Design review of a minibinder against a Filomicrobium DUF3168 domain-containing protein

The target was a DUF3168 domain-containing protein from Filomicrobium.

Target sequence: MEEAMIARLLADPGVAAYASTRIYPVSRPQGDQLPAVTLQRIDGGPTYSDDGETGLGNARVQIDTWAATYEVAKTLSRAVTASLSAFHGIAGGIDFQTILLNDARDFREAGGNQVEYLFRVSLDFNVWWRT

Starting binder sequence: SEEERRLTRLREQLRTIIAEYLEELRNSSESPSEIGRRFKEKLEQLAEENISEEDLESEPFRKMYRLIRAAGEALGDFAEEIERR

Backbone model:
């Protein structure tokens, strides 16, 4: 499921306008360029019944946008949301039933040697798909 | 390890092909649908030519294979969405 979501973001010109191909599972490479996006599943997976898998998956997926300015981090987060929110259909071989934005939180972190601050917007999506 | 080097090389090839796709969407006179179809085929070929059935016994290669295949589908789908605009 995660691979299909990353692939959708990679193919989206609106996201690529800011992040290019800098969309990574879990963590960004140290010293890599900004802006960037990271994606990780933080909960969930296939659902089960007494007879085995139900054919339905549910997960929480955290997507962070990273940038040297707040405005760019926020704008990229809006592009990610536009790409994913309320999406349903087949993407990357996965039949997505829906993707819903549950929450968005803004952070400012010490930027290290290359920028004064590192801004991050953390998006929490609830994802349902058929397995 | 050689496994890690192969996976790194595949990631770089995937990134390069996607960057070319995005560049052609901006600059080519070819229709978005045709660009999407060509680059989907490029990604399908990348996966099939570089990841064997034996490699798929390894979880990192299974994930890489899924990502490359999913990217191919996504490039085709988004190119069609763009053309409908």
């Amino acid at each position: 499921m995660e691979e299909a979501m990353i692939a959708r973001l990679l193919a989206d010109p609106g996201v690529a306008a800011y992040a290019s191909t800098r969309i990574y599972p879990v963590s960004r490479p140290q010293g890599d360029q900004l802006p960037a996006v990271t994606l990780q599943r933080i909960d969930g997976g296939p659902t089960y019944s007494d007879d085995g898998e139900t054919g339905l998956g549910n997960a929480r997926v955290q997507i962070d946008t990273w940038a040297a300015t707040y405005e760019v981090a926020k704008t990229l987060s809006r592009a990610v949301t536009a790409s994913l929110s309320a999406f349903h259909g087949i993407a990357g071989g996965i039949d997505f039933q829906t993707i819903l934005l549950n929450d968005a939180r803004d952070f400012r972190e010490a930027g290290g040697n290359q920028v004064e601050y590192l801004f991050r917007v953390s998006l929490d999506f609830n994802v349902w798909w058929r397995t | 390890s050689e496994e890690e080097r192969r996976l790194t090389r595949l990631r770089e090839q995937l990134r390069t092909i996607i960057a070319e796709y995005l560049e052609e969407l901006r600059n080519s006179s070819e229709s978005p649908s045709e660009i999407g179809r060509r680059f989907k085929e490029k990604l399908e070929q990348l996966a099939e030519e570089n990841i064997s059935e034996e490699d798929l016994e390894s979880e990192p290669f299974r994930k890489m294979y899924r990502l490359i295949r999913a990217a191919g589908e996504a490039l085709g789908d988004f190119a069609e969405e763009i053309e409908r605009r």

All structures and binding outcomes here were predicted by a model, and none was measured in an experiment.

The first step, Y21F+A70V+E81S, gave a poorer predicted binder than the start, which remained the working design. The model could not place either sequence reliably on the target, so no contacts explained the result.

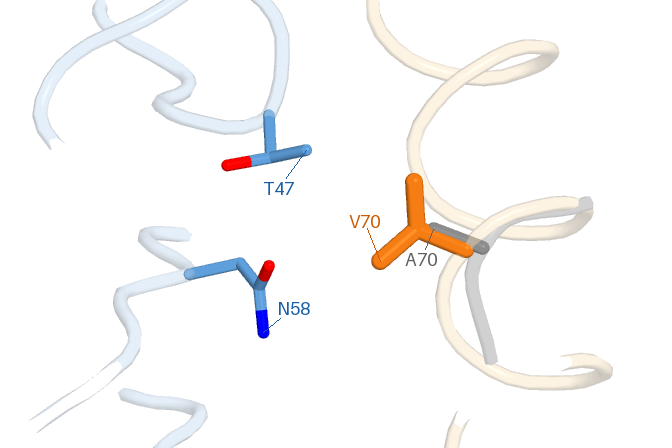
A70V near target T47 and N58, with the old binder laid onto the new pose, the old side chain in gray, the new one in orange and target residues in blue. Only one of the repeated predictions is pictured each time, with dashes for its possible hydrogen bonds; the description keeps to bonds found in a majority of the models.

D77Q left predicted binding about the same and was not kept. It removed a negative charge from binder helix 4, but the binder's placement stayed uncertain.

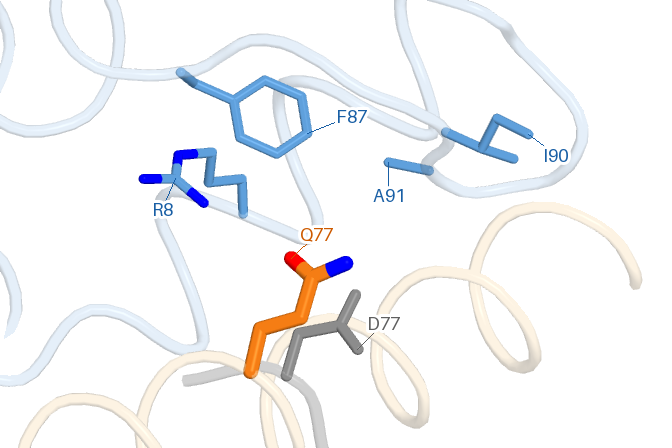
D77Q with target R8, F87, I90 and A91.

L67I+A70E underperformed in silico. Reshaping one hydrophobic side chain on helix 4 and adding an acid a turn away produced no dependable interface, and the pair was dropped.

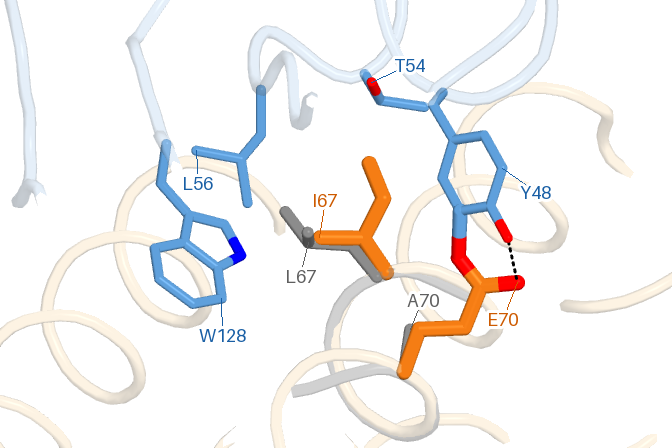
L67I+A70E near target Y48, T54, L56 and W128, with the old binder laid onto the new pose.

Y21Q+L67F+L75N was predicted to impair binding and was set aside. It put polar amides on helices 1 and 4 and a ring at position 67, but there were no trustworthy contacts to interpret.

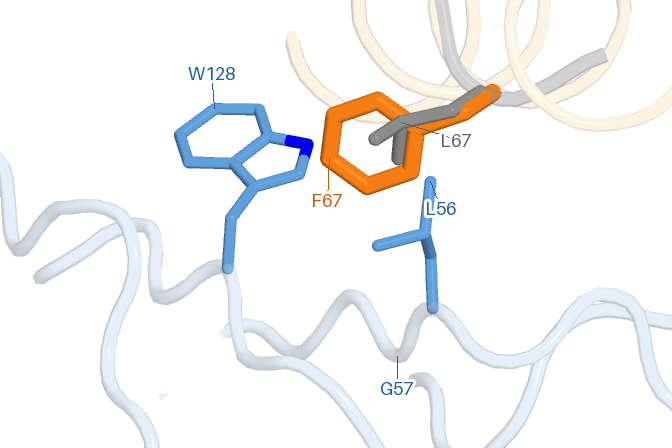
L67F near target L56, G57 and W128, with the old binder overlaid on the new pose.

With L25R+E73D+D77E, the binder was less likely to bind, by the model. A new charge on helix 1 and swapped acids on helix 4 left its placement unresolved, and the start remained the working design.

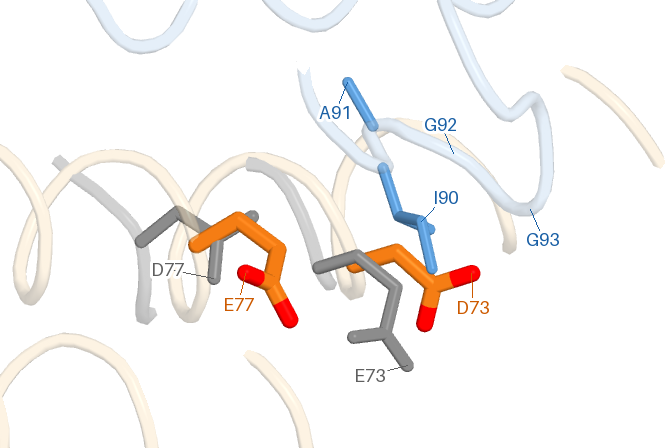
E73D+D77E beside target I90, A91, G92 and G93.

R66I was predicted to improve binding greatly and became the working design. The binder now took a well-defined position, with I66 on helix 4 resting against target E3 and the loop residue G92. A compact, branched hydrophobe probably suited the aliphatic stem of that glutamate and the exposed glycine better than a long, charged arginine did. Along the same helix, binder K63 met target E3, binder L67 lay against target E3, I6 and A7, and binder F78 covered target R8, A11, D12 and P13. From helix 1, L22 reached target P13 and A16.

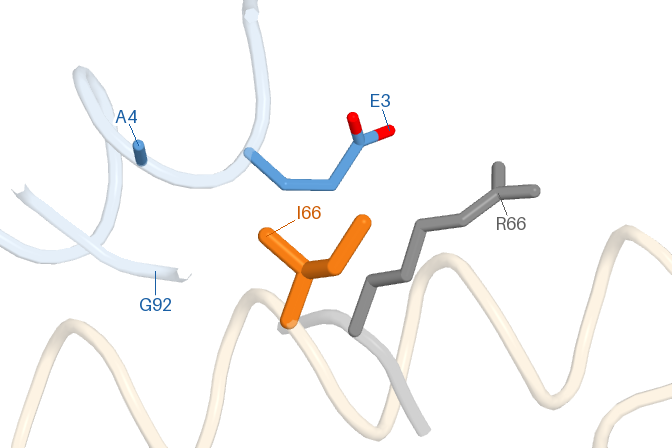
R66I with target E3, A4 and G92.

R15A made a far poorer predicted binder and was discarded. On helix 1, R15 had hydrogen-bonded to the backbone of target T21 and I23 while leaning on target T21 and Y24. With alanine, the model no longer settled on a placement. A methyl group cannot donate hydrogen bonds, so this design had probably lost an important anchor to the target's backbone.

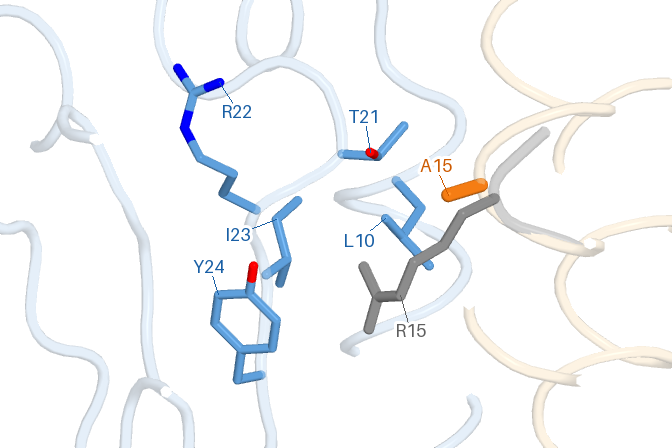
R15A with target L10, T21, R22, I23 and Y24.

K63H+I66L was predicted to bind much more weakly and was not kept. H63 preserved the lysine's contact with target E3 and added a hydrogen bond to it, while L66 still met target E3 but lost G92. Farther along helix 4, binder A71 left target A7 and binder L75 met target A11, suggesting that the helix sat a little differently. This step alone could not divide the loss between the substitutions.

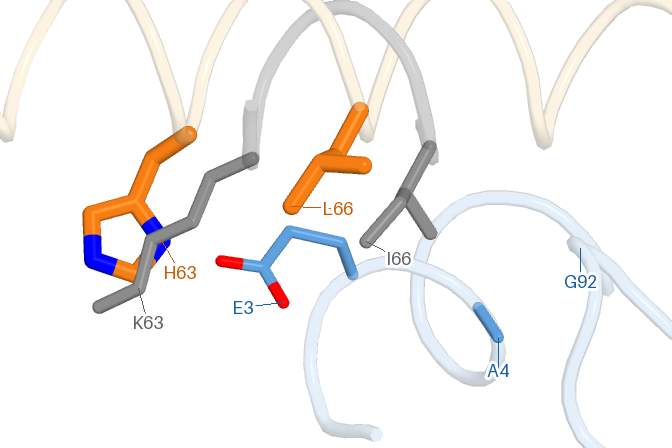
K63H+I66L with target E3, A4 and G92.

R15W+L67H+F78Y underperformed badly in silico, leaving the working design unchanged. All three original residues had been at the interface, and the variant had no reliable placement. Losing the arginine's backbone bonds, setting a polar ring against target I6 and A7, and adding a hydroxyl at binder position 78 were all possible causes.

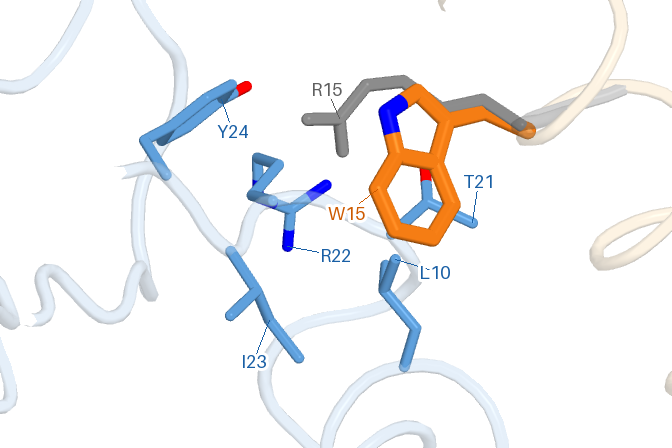
R15W near target T21, I23 and Y24, with the variant laid onto the earlier design's pose.

The model rated K63S+I66D+F78V less likely to bind, and it was dropped. S63 only grazed target E3, and D66 made no lasting contact, perhaps because target E3 repelled a second acid. V78 kept target R8 and A11 but fell short of D12 and P13. Binder L67 and A71 lost target A7 as binder A74 gained it, and binder Y21 and L75 gained target A11. No single substitution could be blamed.

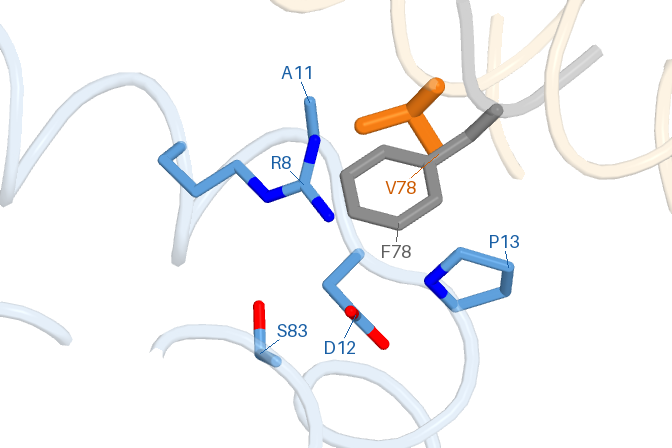
F78V with target R8, A11, D12 and P13.

I66L alone was predicted to impair binding, so isoleucine stayed. Leucine merely brushed target E3 and G92, and binder A71 again lost target A7 as binder L75 gained target A11. Since the two side chains are isomers, the site appeared to depend on shape as well as hydrophobicity. The loss was smaller than with K63H+I66L, implying that histidine had done additional harm there despite its hydrogen bond.

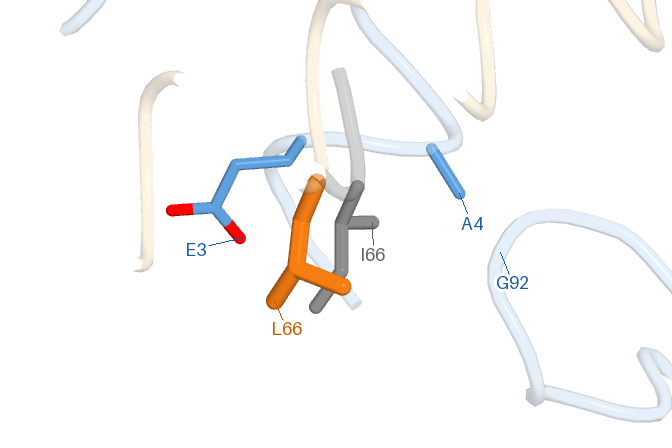
I66L with target E3, A4 and G92.

L22H+F78V gave a better predicted binder and was carried forward. On helix 1, H22 kept the leucine's contacts with target P13 and A16, added A11 and hydrogen-bonded to the backbone of target L10. Histidine can both pack and donate a hydrogen bond, which plausibly suited small side chains around exposed backbone. V78 again touched only target R8 and A11.

Elsewhere, binder E81 formed a salt bridge with target R8, and binder A74 and L75 settled onto target A7 and A11 respectively. In exchange, binder I66 lost target G92, binder L67 lost target A7 and binder A70 lost target A4. The smaller valine may have let the far end of helix 4 approach more closely, but it had also appeared in a losing combination, and neither substitution was tested alone.

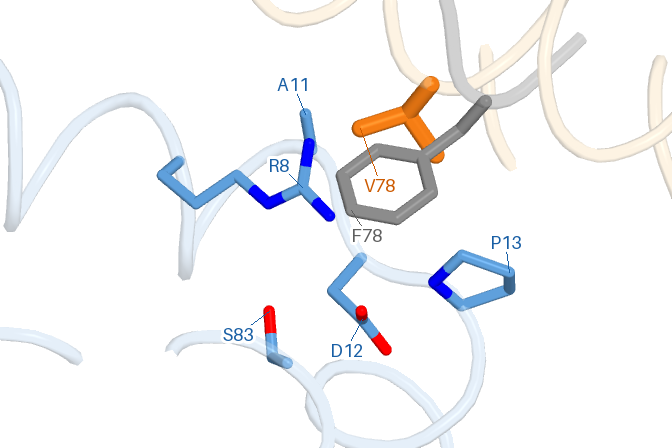
F78V beside target R8, A11, D12, P13 and S83.

R15A+A19K+K63R was predicted to bind more tightly, and all three substitutions entered the working design. R63 made a salt bridge with target E3, which the lysine had by then only skimmed, and K19 rested against target T21, which alanine had hardly reached. A15 still touched target T21 but gave up the arginine's backbone bond to it and the contact with target Y24. However, binder R11, one turn away, now hydrogen-bonded to the backbone of target T21 and I23. That handover probably explained why R15A was tolerated here after being so costly alone, although the gain could not be assigned to any one substitution.

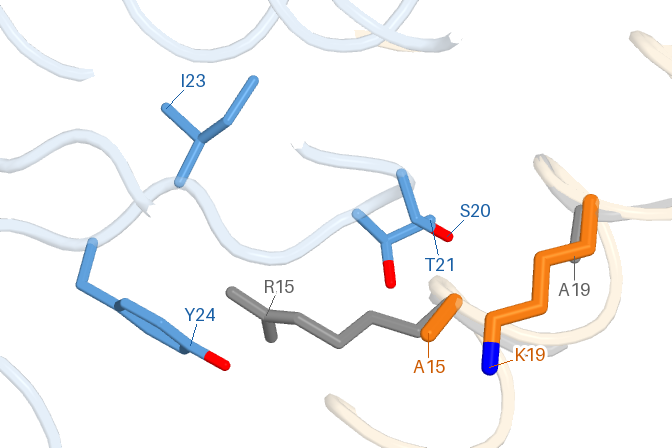
R15A+A19K with target S20, T21, I23 and Y24.

A71E+A74V+V78M underperformed the working design in silico and was rejected. Binder A74 had sat on target A7, with binder A71 at its edge, and binder V78 on target R8 and A11. The variant docked differently: E71 lay against target L100 and W128 and hydrogen-bonded to N126 and W128, V74 met target T47 and Y48, and M78 grazed target P46 and R60. Three larger side chains had probably crowded the close fit between the binder and target helices.

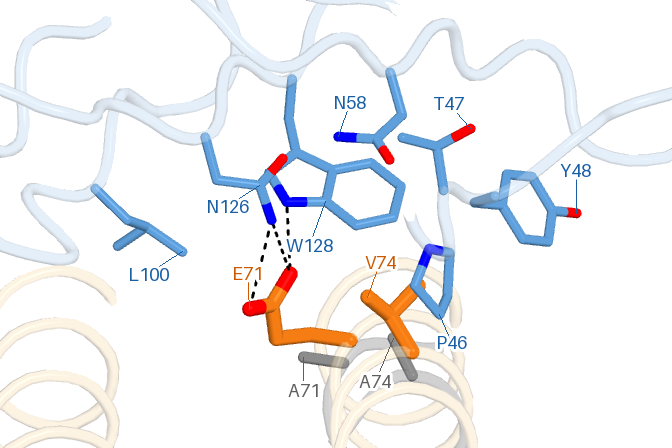
A71E+A74V near target T47, Y48, L100, N126 and W128, with the old binder laid onto the new pose.

A79G made binding much less likely, by the model, and was not kept. Neither residue had a persistent target contact, yet the binder adopted another pose, so direct contacts did not explain the loss. Glycine favors helices far less than alanine does, and it may have loosened helix 4 next to V78.

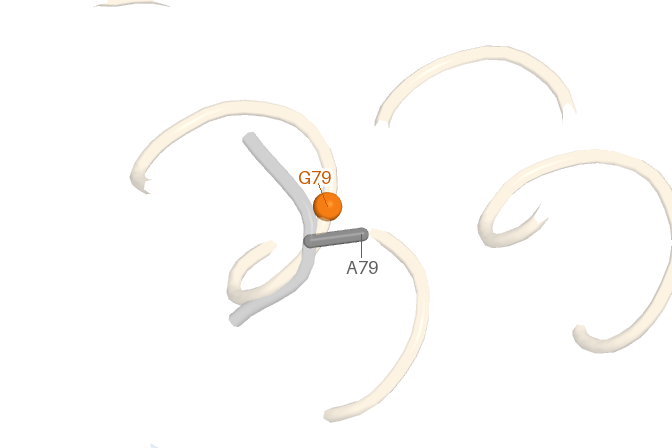
A79G with the old binder laid onto the new pose and no target residue close enough to be drawn.

I18V+A79G was a far poorer predicted binder and was discarded. On helix 1, I18 had lain against target L10 and T21, whereas V18 met target A86 in a different pose. Position 79 still had no lasting contact. Because A79G alone had caused a large loss, the effect of shortening I18 remained unclear.

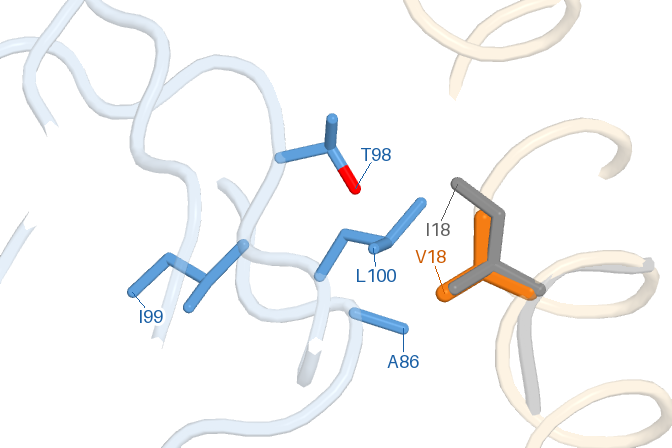
I18V near target A86, T98, I99 and L100, with the old binder overlaid on the new pose.

H22R+E73H+L75V was predicted to impair binding severely and was dropped. R22 kept target A16 and hydrogen-bonded to target S20, but lost the histidine's bond to the L10 backbone and its packing against target A11 and P13. Binder I18 also lost target L10. V75 scarcely reached target A11, while H73, like the glutamate before it, only brushed target G92. The thinner packing around target L10 and A11 seemed the likeliest cause, though the substitutions were not separated.

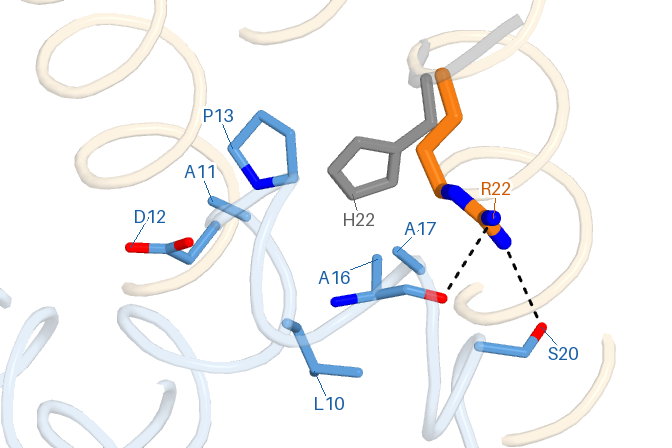
H22R with target L10, A11, P13, A16 and S20.

K19L+L67Q+D77Q fell far below the working design in silico and was set aside. Binder K19 had contacted target T21, binder L67 had covered target E3 and I6, and binder D77 had grazed target I90, but the variant could not be placed with confidence. A polar glutamine facing target I6 was a plausible culprit, although K19L was never tested alone and D77Q had been neutral only in the starting design.

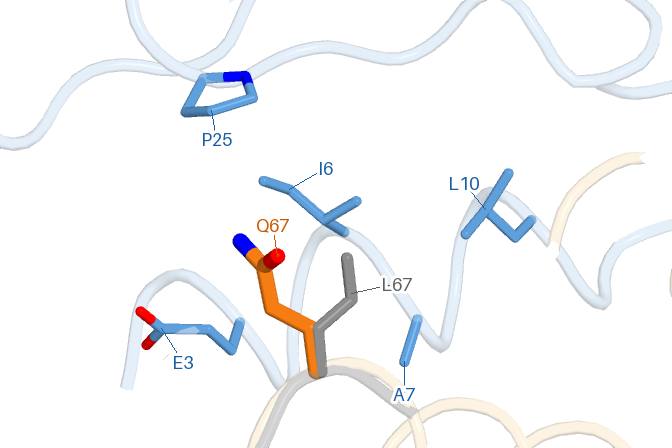
L67Q near target E3, I6, A7 and L10, with the variant laid onto the earlier design's pose.

R63E+L67H was predicted to bind far more weakly and was rejected. The charge reversal removed the salt bridge with target E3, and H67 left target E3 and I6 for L100 as the binder shifted. Binder R11 lost its backbone bonds to target T21 and I23, and binder V78 lost target R8. Repulsion between acids and the loss of a hydrophobic contact probably both contributed.

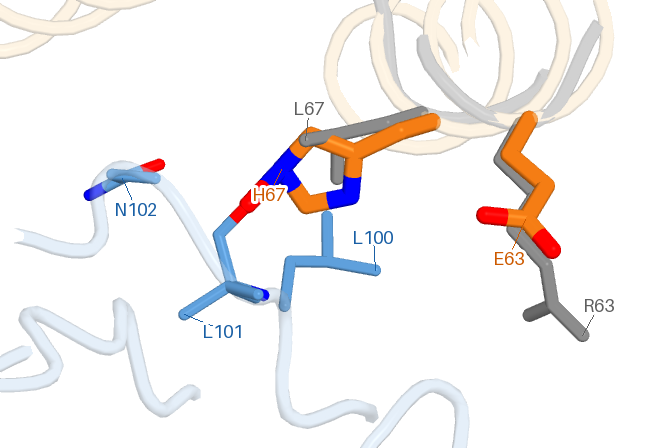
R63E+L67H near target L100, L101 and N102, with the old binder laid onto the new pose.

The best design overall carried R15A+A19K+L22H+K63R+R66I+F78V. It was a far better predicted binder than the start, with a confidently modelled interface.

Final binder sequence: SEEERRLTRLREQLATIIKEYHEELRNSSESPSEIGRRFKEKLEQLAEENISEEDLESEPFRRMYILIRAAGEALGDVAEEIERR

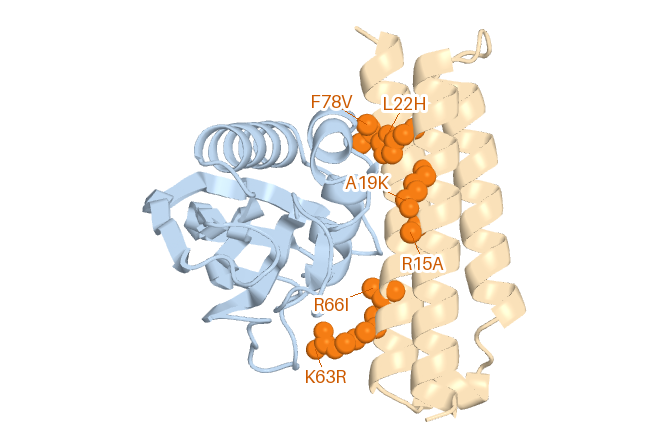
The whole final complex, with the target in pale blue, the binder in pale orange and side chains that differ from the start as orange spheres.

The predictions favored a binder that laid helix 4 along the target from E3 to P13, with a salt bridge near each end: binder R63 to target E3 and binder E81 to target R8. Between them they favored isoleucine at 66, the clearest single gain, then leucine at 67, a small residue at 74 against target A7, and aliphatic L75 and V78 over target A11. Binder I82 completed this face against target P13. On helix 1 they favored an arginine bonding to the backbone of target T21 and I23, from position 11 or 15, and histidine at 22 bonding to the backbone of target L10. Binder A15, I18 and K19 supplied packing around target T21, with I18 also reaching target L10.

The predictions disfavored arginine or leucine at binder position 66, glycine at 79, and removal of the backbone-binding arginine without a replacement. On the weaker evidence of combined substitutions, they also disfavored acids at 63 or 66, histidine at 63, polar residues at 67, arginine at 22, and added bulk across 71, 74 and 78.